# An antibody Fv against a KTSC domain

The target is a KTSC domain-containing protein from Alphaproteobacteria, and the sequence used here may represent just one domain of it. The site is a largely helical surface, with a short connecting loop and a strand along one side. The binder is an antibody Fv, made of a heavy and a light variable domain.

Target sequence: MPSTVIRFFRYDAEKRELLVLFVTGRRYIYEDVPPDVAEAFGNAFSKGQFFNHEIRDRYRSRELKQLA

Starting design: VH: EVQLVQSGAEVKKPGESLKISCKGSGYNFTTSNIGWVRQMPGKGLEWMGIINIYNSEIRYSPSFQGQVTISADKSITTAYLQWSSLKASDTAMYYCARLDKTGGSFIDHWGQGTLVTVSS VL: DIVMTQTPLSSPVTLGQPASISCRSSQSLLNNFGVTPLYWLQQRPGQPPRLLIYEVSNRASGVPDRFSGSGAGTDFTLKISRVEAEDVGVYYCMQSLNLRFTFGGGTKVEIK

A model of the two together, with the target as the first chain:
Amino acid sequence: MPSTVIRFFRYDAEKRELLVLFVTGRRYIYEDVPPDVAEAFGNAFSKGQFFNHEIRDRYRSRELKQLA
Amino acid sequence: EVQLVQSGAEVKKPGESLKISCKGSGYNFTTSNIGWVRQMPGKGLEWMGIINIYNSEIRYSPSFQGQVTISADKSITTAYLQWSSLKASDTAMYYCARLDKTGGSFIDHWGQGTLVTVSS
Amino acid sequence: DIVMTQTPLSSPVTLGQPASISCRSSQSLLNNFGVTPLYWLQQRPGQPPRLLIYEVSNRASGVPDRFSGSGAGTDFTLKISRVEAEDVGVYYCMQSLNLRFTFGGGTKVEIK
Repeated sequence: MPSTVIRFFRYDAEKRELLVLFVTGRRYIYEDVPPDVAEAFGNAFSKGQFFNHEIRDRYRSRELKQLA
Repeated sequence: EVQLVQSGAEVKKPGESLKISCKGSGYNFTTSNIGWVRQMPGKGLEWMGIINIYNSEIRYSPSFQGQVTISADKSITTAYLQWSSLKASDTAMYYCARLDKTGGSFIDHWGQGTLVTVSS
Repeated sequence: DIVMTQTPLSSPVTLGQPASISCRSSQSLLNNFGVTPLYWLQQRPGQPPRLLIYEVSNRASGVPDRFSGSGAGTDFTLKISRVEAEDVGVYYCMQSLNLRFTFGGGTKVEIK
């Protein structure tokens, strides 16, 4: 079974917010993500596995709906 | 400034074990990747494998799977390359390298190299 | 694994003249997001390799503008517009698609 597949991500260090765009088109903002975690995410061999283990259930998030 | 400092040259006999080191400084070692590259005398570069320091995940090149062990110790910002039983064909220069950056992993810093000589 | 083939194996060049090094991959290096993880390294005699060019055409910090990279898909080129004595060494292309790193065989640049 494939793990979570991430198309794109971006980290805002001032807000400590991690934007994640999944290949499904769904977008989430993860809040209060430490800079070290964001850096490690960017260097991970599998972004999906890292996300599932280190991010998904460890930080509050909000989904950005596809309005446009 | 980013530095990768490797342990000194080694002269060994076949069958002996060896662990060489690569100490990183001047950057956040714990979130980085460290790769190992072999260069046999007079030959080109060969990728051996990589460790993700943050989660300790290791990926070996198929040619080196089972032949060496890659490891790291975050507390002293050091990565290791280790043989349980050296062969004469392990005679080479070994480089460690930092691989960083999202989306396009690339080697942006190299250690100075560790010359390993294995001869009877 | 992706095979990287470099030509020429040796490039003797008159000082001040251009040099051109070719690298061909066994499959396209363009990923689904438009990134091509193709790199050029320089290894001067007795020194470790250093990064010259990343992602086909971007010069690394401190690399003189006489070095340029180009190409797409499977065919890539490193050019030195005017070879200087300090450019003597071996040049390698390298790819990292899917974190499966492979190197070209190297091209020795020397002053004739």

Every structure and every effect on binding described here comes from computation, and none has been measured. Residues are numbered sequentially along each chain, without a special antibody scheme.

In the starting model, heavy CDR-H1 lies against target Asp36, Glu39, Ala40 and Asn43. Several CDR-H2 residues and light Leu99 gather around target Phe45, in the connecting loop. CDR-H3 meets target Gly42 and Asn43, while light Phe33 reaches target Arg7 on the strand. Each trial alters the incumbent, meaning the best design so far, and is judged against it.

## CDR-H2 and the surface around target Phe45

Trial 1 changes heavy arginine 59 to asparagine. The arginine rests against the ring of target Phe45. The change is predicted to destabilize the complex greatly, and the starting design remains the incumbent. The variant cannot be placed reliably on the target, so its contacts are unknown. A short, neutral amide plausibly lacks the reach or the positive charge that suits this position.

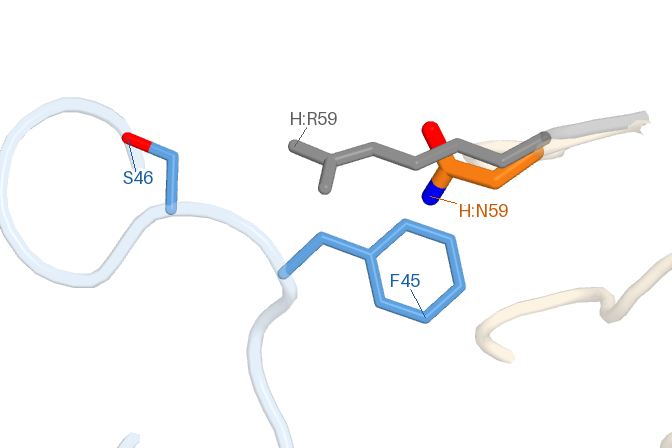
Heavy arginine 59 to asparagine, laid onto the earlier design's pose, with the old side chain in gray, the new one in orange, and target Phe45 and Ser46 in blue. In every panel, a dashed line is a polar contact in that particular model; the text goes by what most predictions agree on, which may be fewer bonds.

Trial 2 changes heavy asparagine 52 to isoleucine. Asn52 both touches target Phe45 and forms a hydrogen bond with the backbone of target Asn43. This is expected to reduce affinity sharply, and the change is dropped. No dependable bound arrangement emerges. Isoleucine has no polar group in its side chain, so the likely cost is a target backbone group left without its partner.

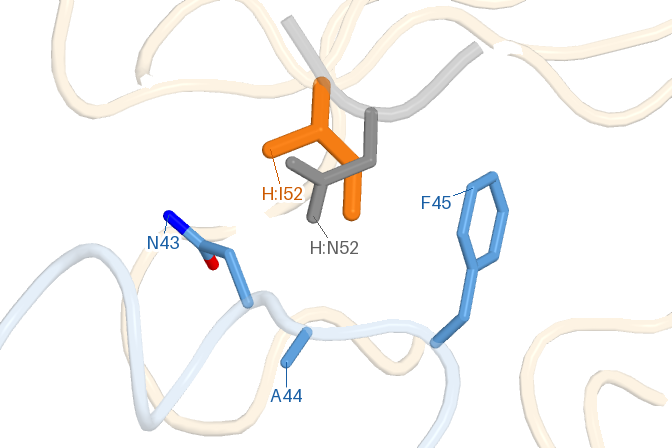
Heavy asparagine 52 to isoleucine, beside target Asn43, Ala44 and Phe45.

In trial 3 the change is heavy tyrosine 54 to lysine. The tyrosine lies across Ala40, Phe50 and Glu54 on the target's helices. Lysine is predicted to destabilize the complex severely and is not kept. The model leaves the binding geometry uncertain. Although lysine could in principle pair with target Glu54, a thin, charged chain is probably a poor cover for the nonpolar alanine and phenylalanine.

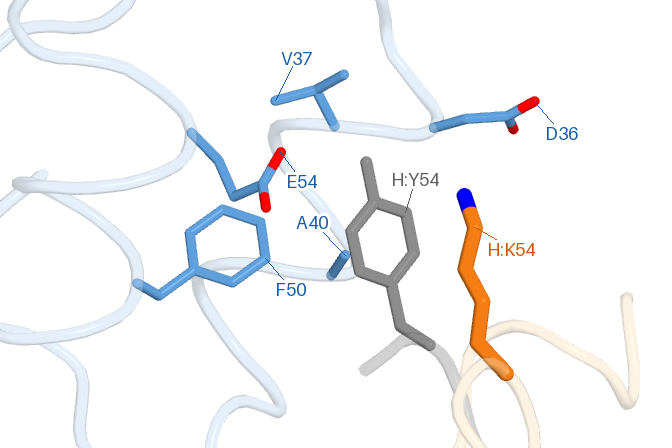
Heavy tyrosine 54 to lysine, with target Asp36, Val37, Ala40, Phe50 and Glu54.

Trial 4 changes heavy isoleucine 50 to leucine, at another point of contact with target Phe45. The change is expected to reduce affinity, so isoleucine stays. The variant's position on the target is unresolved. Since the two residues are isomers of similar hydrophobicity, the result suggests that the location of the branch matters to the fit.

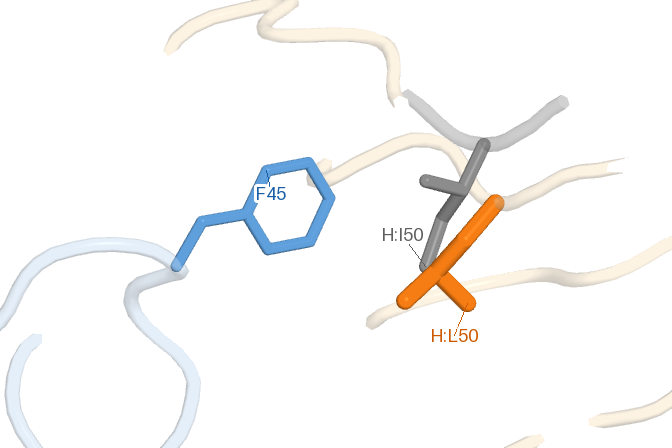
Heavy isoleucine 50 to leucine, next to target Phe45.

Trial 5 returns to the ring that covers target Ala40, Phe50 and Glu54, changing heavy tyrosine 54 to valine. Valine is expected to reduce affinity greatly and is set aside. There is no trustworthy model of its contacts. Together with the lysine result, this suggests that neither length nor hydrophobicity alone replaces a broad aromatic face.

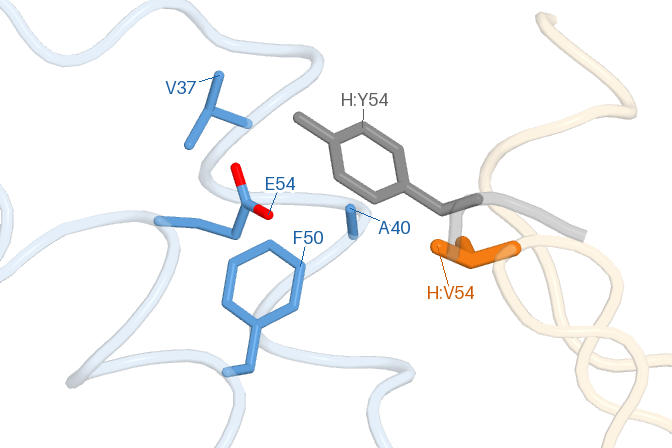
Heavy tyrosine 54 to valine, with target Val37, Ala40, Phe50 and Glu54.

Trial 6 changes heavy arginine 59 to glutamate, reversing the charge of a side chain that leans on target Phe45. The reversal is predicted to destabilize the complex strongly, and the starting design stands. Again no bound geometry can be assigned with confidence. Like asparagine, glutamate is shorter than arginine and cannot offer a cation to an aromatic ring, and either shortcoming could be responsible.

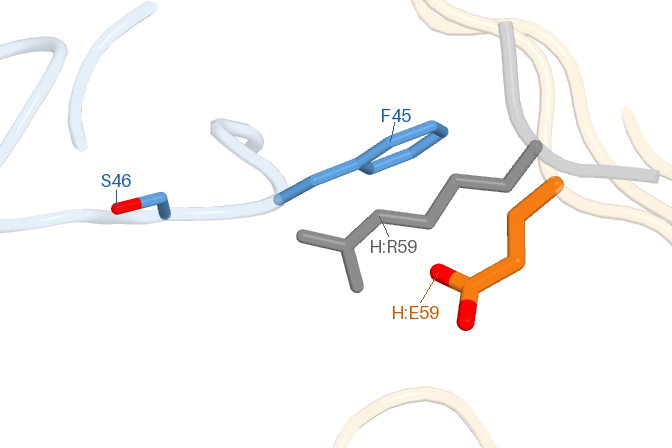
Heavy arginine 59 to glutamate, near target Phe45 and Ser46.

## The heavy loops facing target Asn43

Trial 7 changes heavy lysine 101 to phenylalanine in CDR-H3. The lysine engages the target through a hydrogen bond from its own backbone to Asn43. The change is predicted to stabilize the complex, and this variant becomes the incumbent. Phe101 keeps the hydrogen bond and also packs against target Asn43 and Phe45. The ring probably supplies contact surface that the flexible lysine does not.

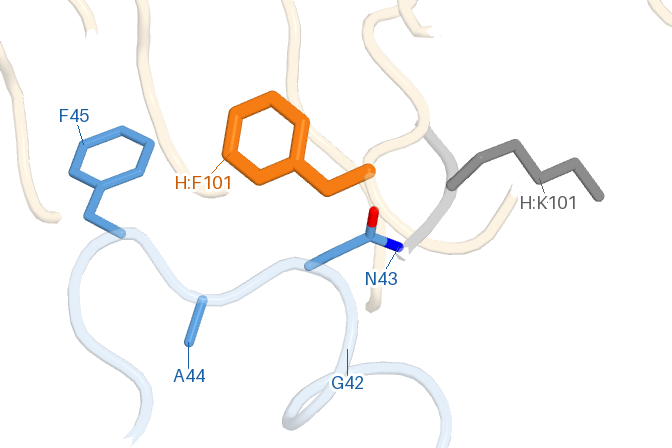
Heavy lysine 101 to phenylalanine, with target Gly42, Asn43, Ala44 and Phe45.

Trial 8 changes heavy asparagine 33 to isoleucine in CDR-H1, where the asparagine is hydrogen-bonded to the backbone of target Asn43. It is expected to reduce affinity steeply and is not carried forward. The variant yields no reliable picture of the interface. The simplest inference is that a hydrocarbon side chain cannot replace the amide's bond to the target main chain.

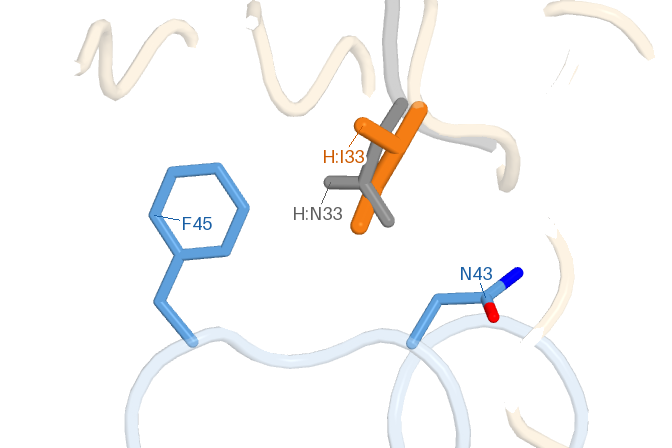
Heavy asparagine 33 to isoleucine, beside target Asn43 and Phe45.

In trial 9 the change is heavy aspartate 100 to valine, at a CDR-H3 position that only grazes target Asn43. Valine is expected to enhance affinity, and it joins Phe101 in the incumbent. It makes just as little contact as aspartate, but the surrounding interface shifts. Heavy Phe101 gives up its hydrogen bond to target Asn43 and its packing with Asn43 and Phe45, and meets target Phe9 and Lys47 instead. Light Phe33 gains contact with target Phe8. The benefit therefore seems indirect, perhaps arising from a different seating of the loop.

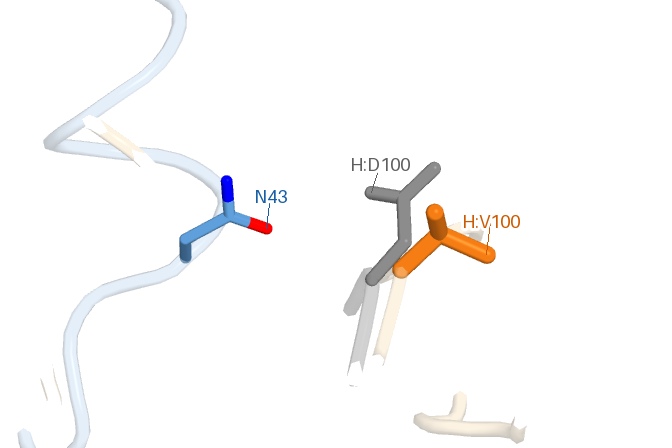
Heavy aspartate 100 to valine, with target Asn43.

## Polar side chains beside target Phe45 and Asn43

Trial 10 changes heavy glutamate 57 to aspartate, shortening a CDR-H2 side chain that lies against target Phe45. This is predicted to destabilize the complex, so glutamate is retained. Asp57 still touches Phe45 and carries the same charge, so the contacts do not explain the loss. The extra methylene of glutamate may allow a more comfortable fit.

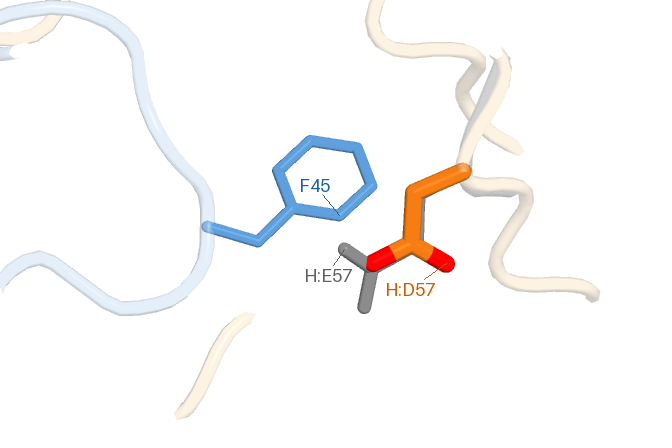
Heavy glutamate 57 to aspartate, next to target Phe45.

Trial 11 changes heavy arginine 59 to lysine, again where the arginine borders target Phe45. Affinity is expected to stay about the same, and the incumbent keeps its arginine. Lys59 preserves the contact with the ring. Set against asparagine and glutamate, this points to a need for a long, positively charged side chain, with no special requirement for a guanidinium group.

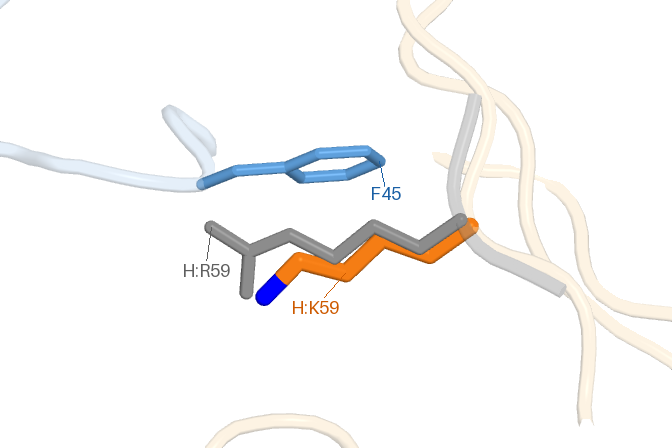
Heavy arginine 59 to lysine, next to target Phe45.

Trial 12 repeats heavy asparagine 33 to isoleucine, now with heavy Val100 and Phe101 in place. Asn33 still bonds to the backbone of target Asn43 in this incumbent. The change is predicted to destabilize the complex greatly and is discarded. Its bound arrangement is once more uncertain. The altered CDR-H3 apparently does not compensate for the missing amide.

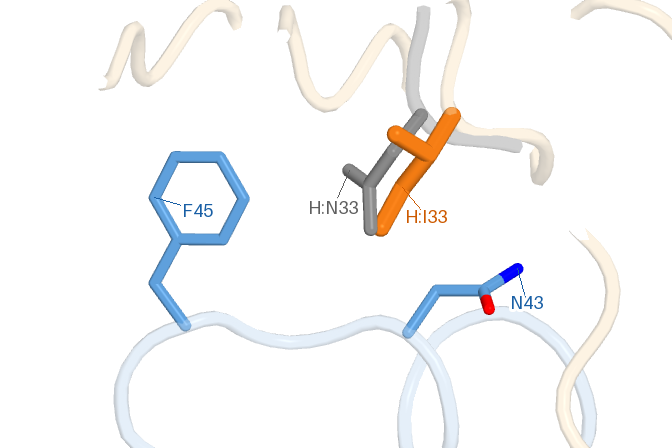
Heavy asparagine 33 to isoleucine in trial 12, with target Asn43 and Phe45.

## CDR-H3, CDR-H1 and CDR-L1

Trial 13 changes heavy serine 105 to phenylalanine. This CDR-H3 serine has no consistent contact with the target. The change is expected to enhance affinity, and the incumbent now carries Phe105 along with Val100 and Phe101. The new ring settles against target Asn43, probably spanning a gap that serine is too small to cross.

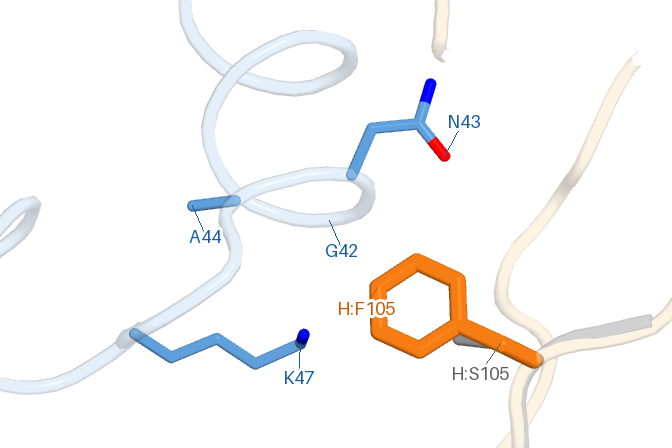
Heavy serine 105 to phenylalanine, with target Gly42, Asn43, Ala44 and Lys47.

Trial 14 changes heavy threonine 30 to alanine, at a CDR-H1 position with no lasting target contact. The predicted stability of the complex is essentially unchanged, and threonine stays. Alanine does not engage the target either, which suggests that the threonine's hydroxyl and methyl groups add little to recognition.

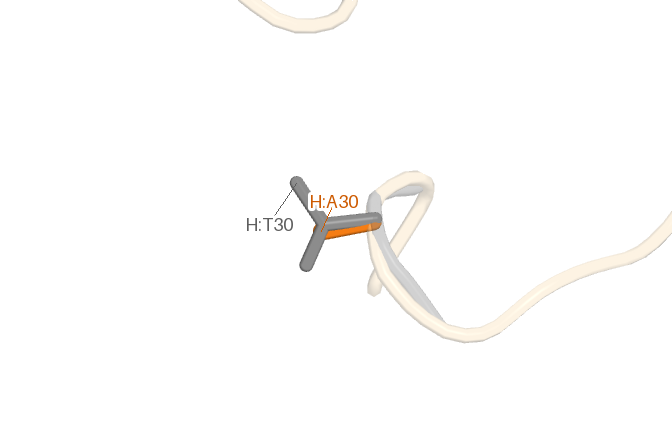
Heavy threonine 30 to alanine, with no target residue close enough to be drawn.

In trial 15 the change is heavy leucine 99 to phenylalanine, in CDR-H3, where the leucine only brushes target Asn43. Expected affinity holds roughly level, and the incumbent stands. Phe99 makes the same marginal contact, so its added bulk probably finds no useful target surface.

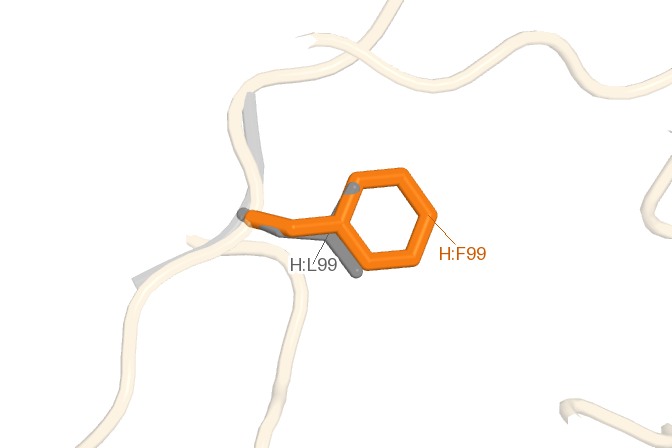
Heavy leucine 99 to phenylalanine, with no target residue near enough to appear.

Trial 16 changes light proline 37 to alanine in CDR-L1. The proline has no regular partner on the target. The change is predicted neither to stabilize nor to destabilize the complex appreciably, and it is not adopted. Ala37 also stays clear of the target. Light Phe33 picks up a contact with target Lys47, perhaps through a small adjustment of the loop, but with no evident benefit.

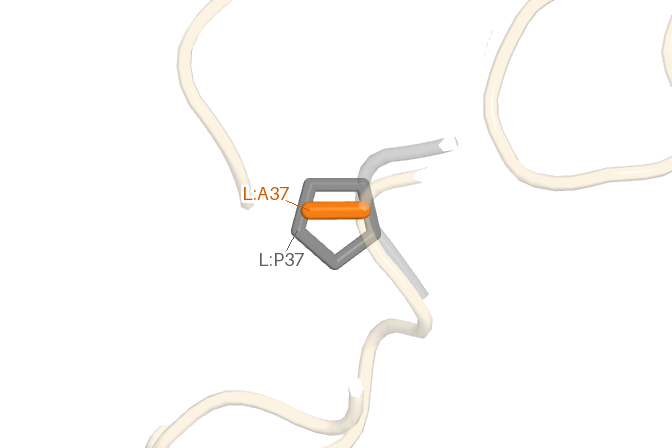
Light proline 37 to alanine, with no target residue within drawing range.

Trial 17 changes heavy asparagine 33 to alanine, putting a methyl group in place of the side chain that bonds to the backbone of target Asn43. It is expected to reduce affinity greatly, and asparagine is kept. Ala33 lacks the hydrogen bond and only skims target Phe45. Because small alanine and bulky isoleucine are both so costly, the lost polar bond is a likelier cause than crowding alone.

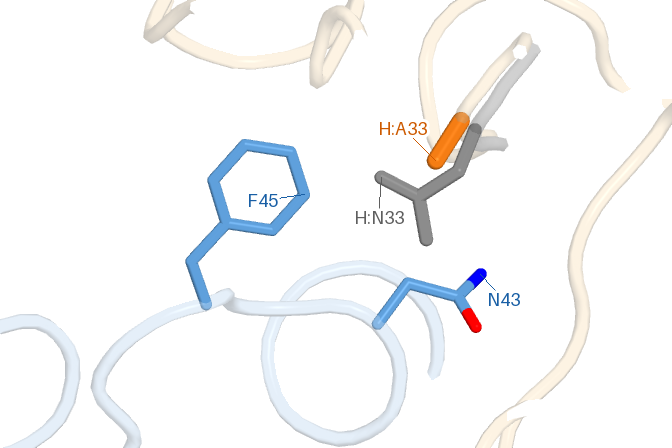
Heavy asparagine 33 to alanine, beside target Asn43 and Phe45.

## The interface as a whole

The best design of the series carries three heavy-chain changes, all in CDR-H3: aspartate 100 to valine, lysine 101 to phenylalanine and serine 105 to phenylalanine. Together they are predicted to stabilize the complex greatly relative to the start, and the interface is modelled with confidence.

Final design: VH: EVQLVQSGAEVKKPGESLKISCKGSGYNFTTSNIGWVRQMPGKGLEWMGIINIYNSEIRYSPSFQGQVTISADKSITTAYLQWSSLKASDTAMYYCARLVFTGGFFIDHWGQGTLVTVSS VL: DIVMTQTPLSSPVTLGQPASISCRSSQSLLNNFGVTPLYWLQQRPGQPPRLLIYEVSNRASGVPDRFSGSGAGTDFTLKISRVEAEDVGVYYCMQSLNLRFTFGGGTKVEIK

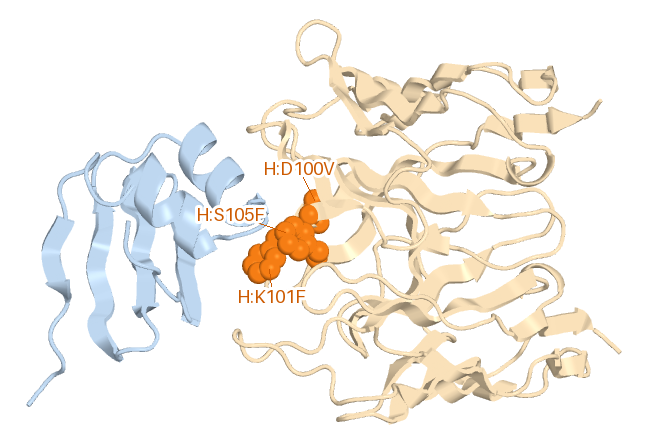
The whole final complex, with the target in pale blue, the binder in pale orange and the side chains that differ from the start as orange spheres.

The predictions favor a binder that hydrogen-bonds to target Asn43 and surrounds target Phe45. The amides of heavy Asn33 and Asn52 bond to the backbone of Asn43. The Phe45 ring is met by heavy Ile50, Asn52, Glu57 and a long cation at heavy 59, either arginine or lysine, along with light Leu99. On the helices, the aromatic face of heavy Tyr54 covers target Ala40 and Phe50. Heavy Asn28 and Thr31 add hydrogen bonds to target Asp36 and Glu39 respectively, although no trial tests them.

In CDR-H3, the favored residues are valine over aspartate at heavy 100 and aromatic rings at heavy 101 and 105. In the final model, heavy Phe101 lies against target Phe9, Gly42 and Lys47 and again bonds through its backbone to target Asn43, which heavy Phe105 also touches. Light Phe33 covers the target strand from Arg7 to Phe9.

The changes tried at heavy 30, heavy 99 and light 37 make little predicted difference. The predictions argue against nonpolar replacements for heavy Asn33 or Asn52, loss of the ring at heavy 54, and shorter neutral or acidic residues at heavy 59. Next to target Phe45, even changes as conservative as leucine at heavy 50 or aspartate at heavy 57 are expected to reduce affinity.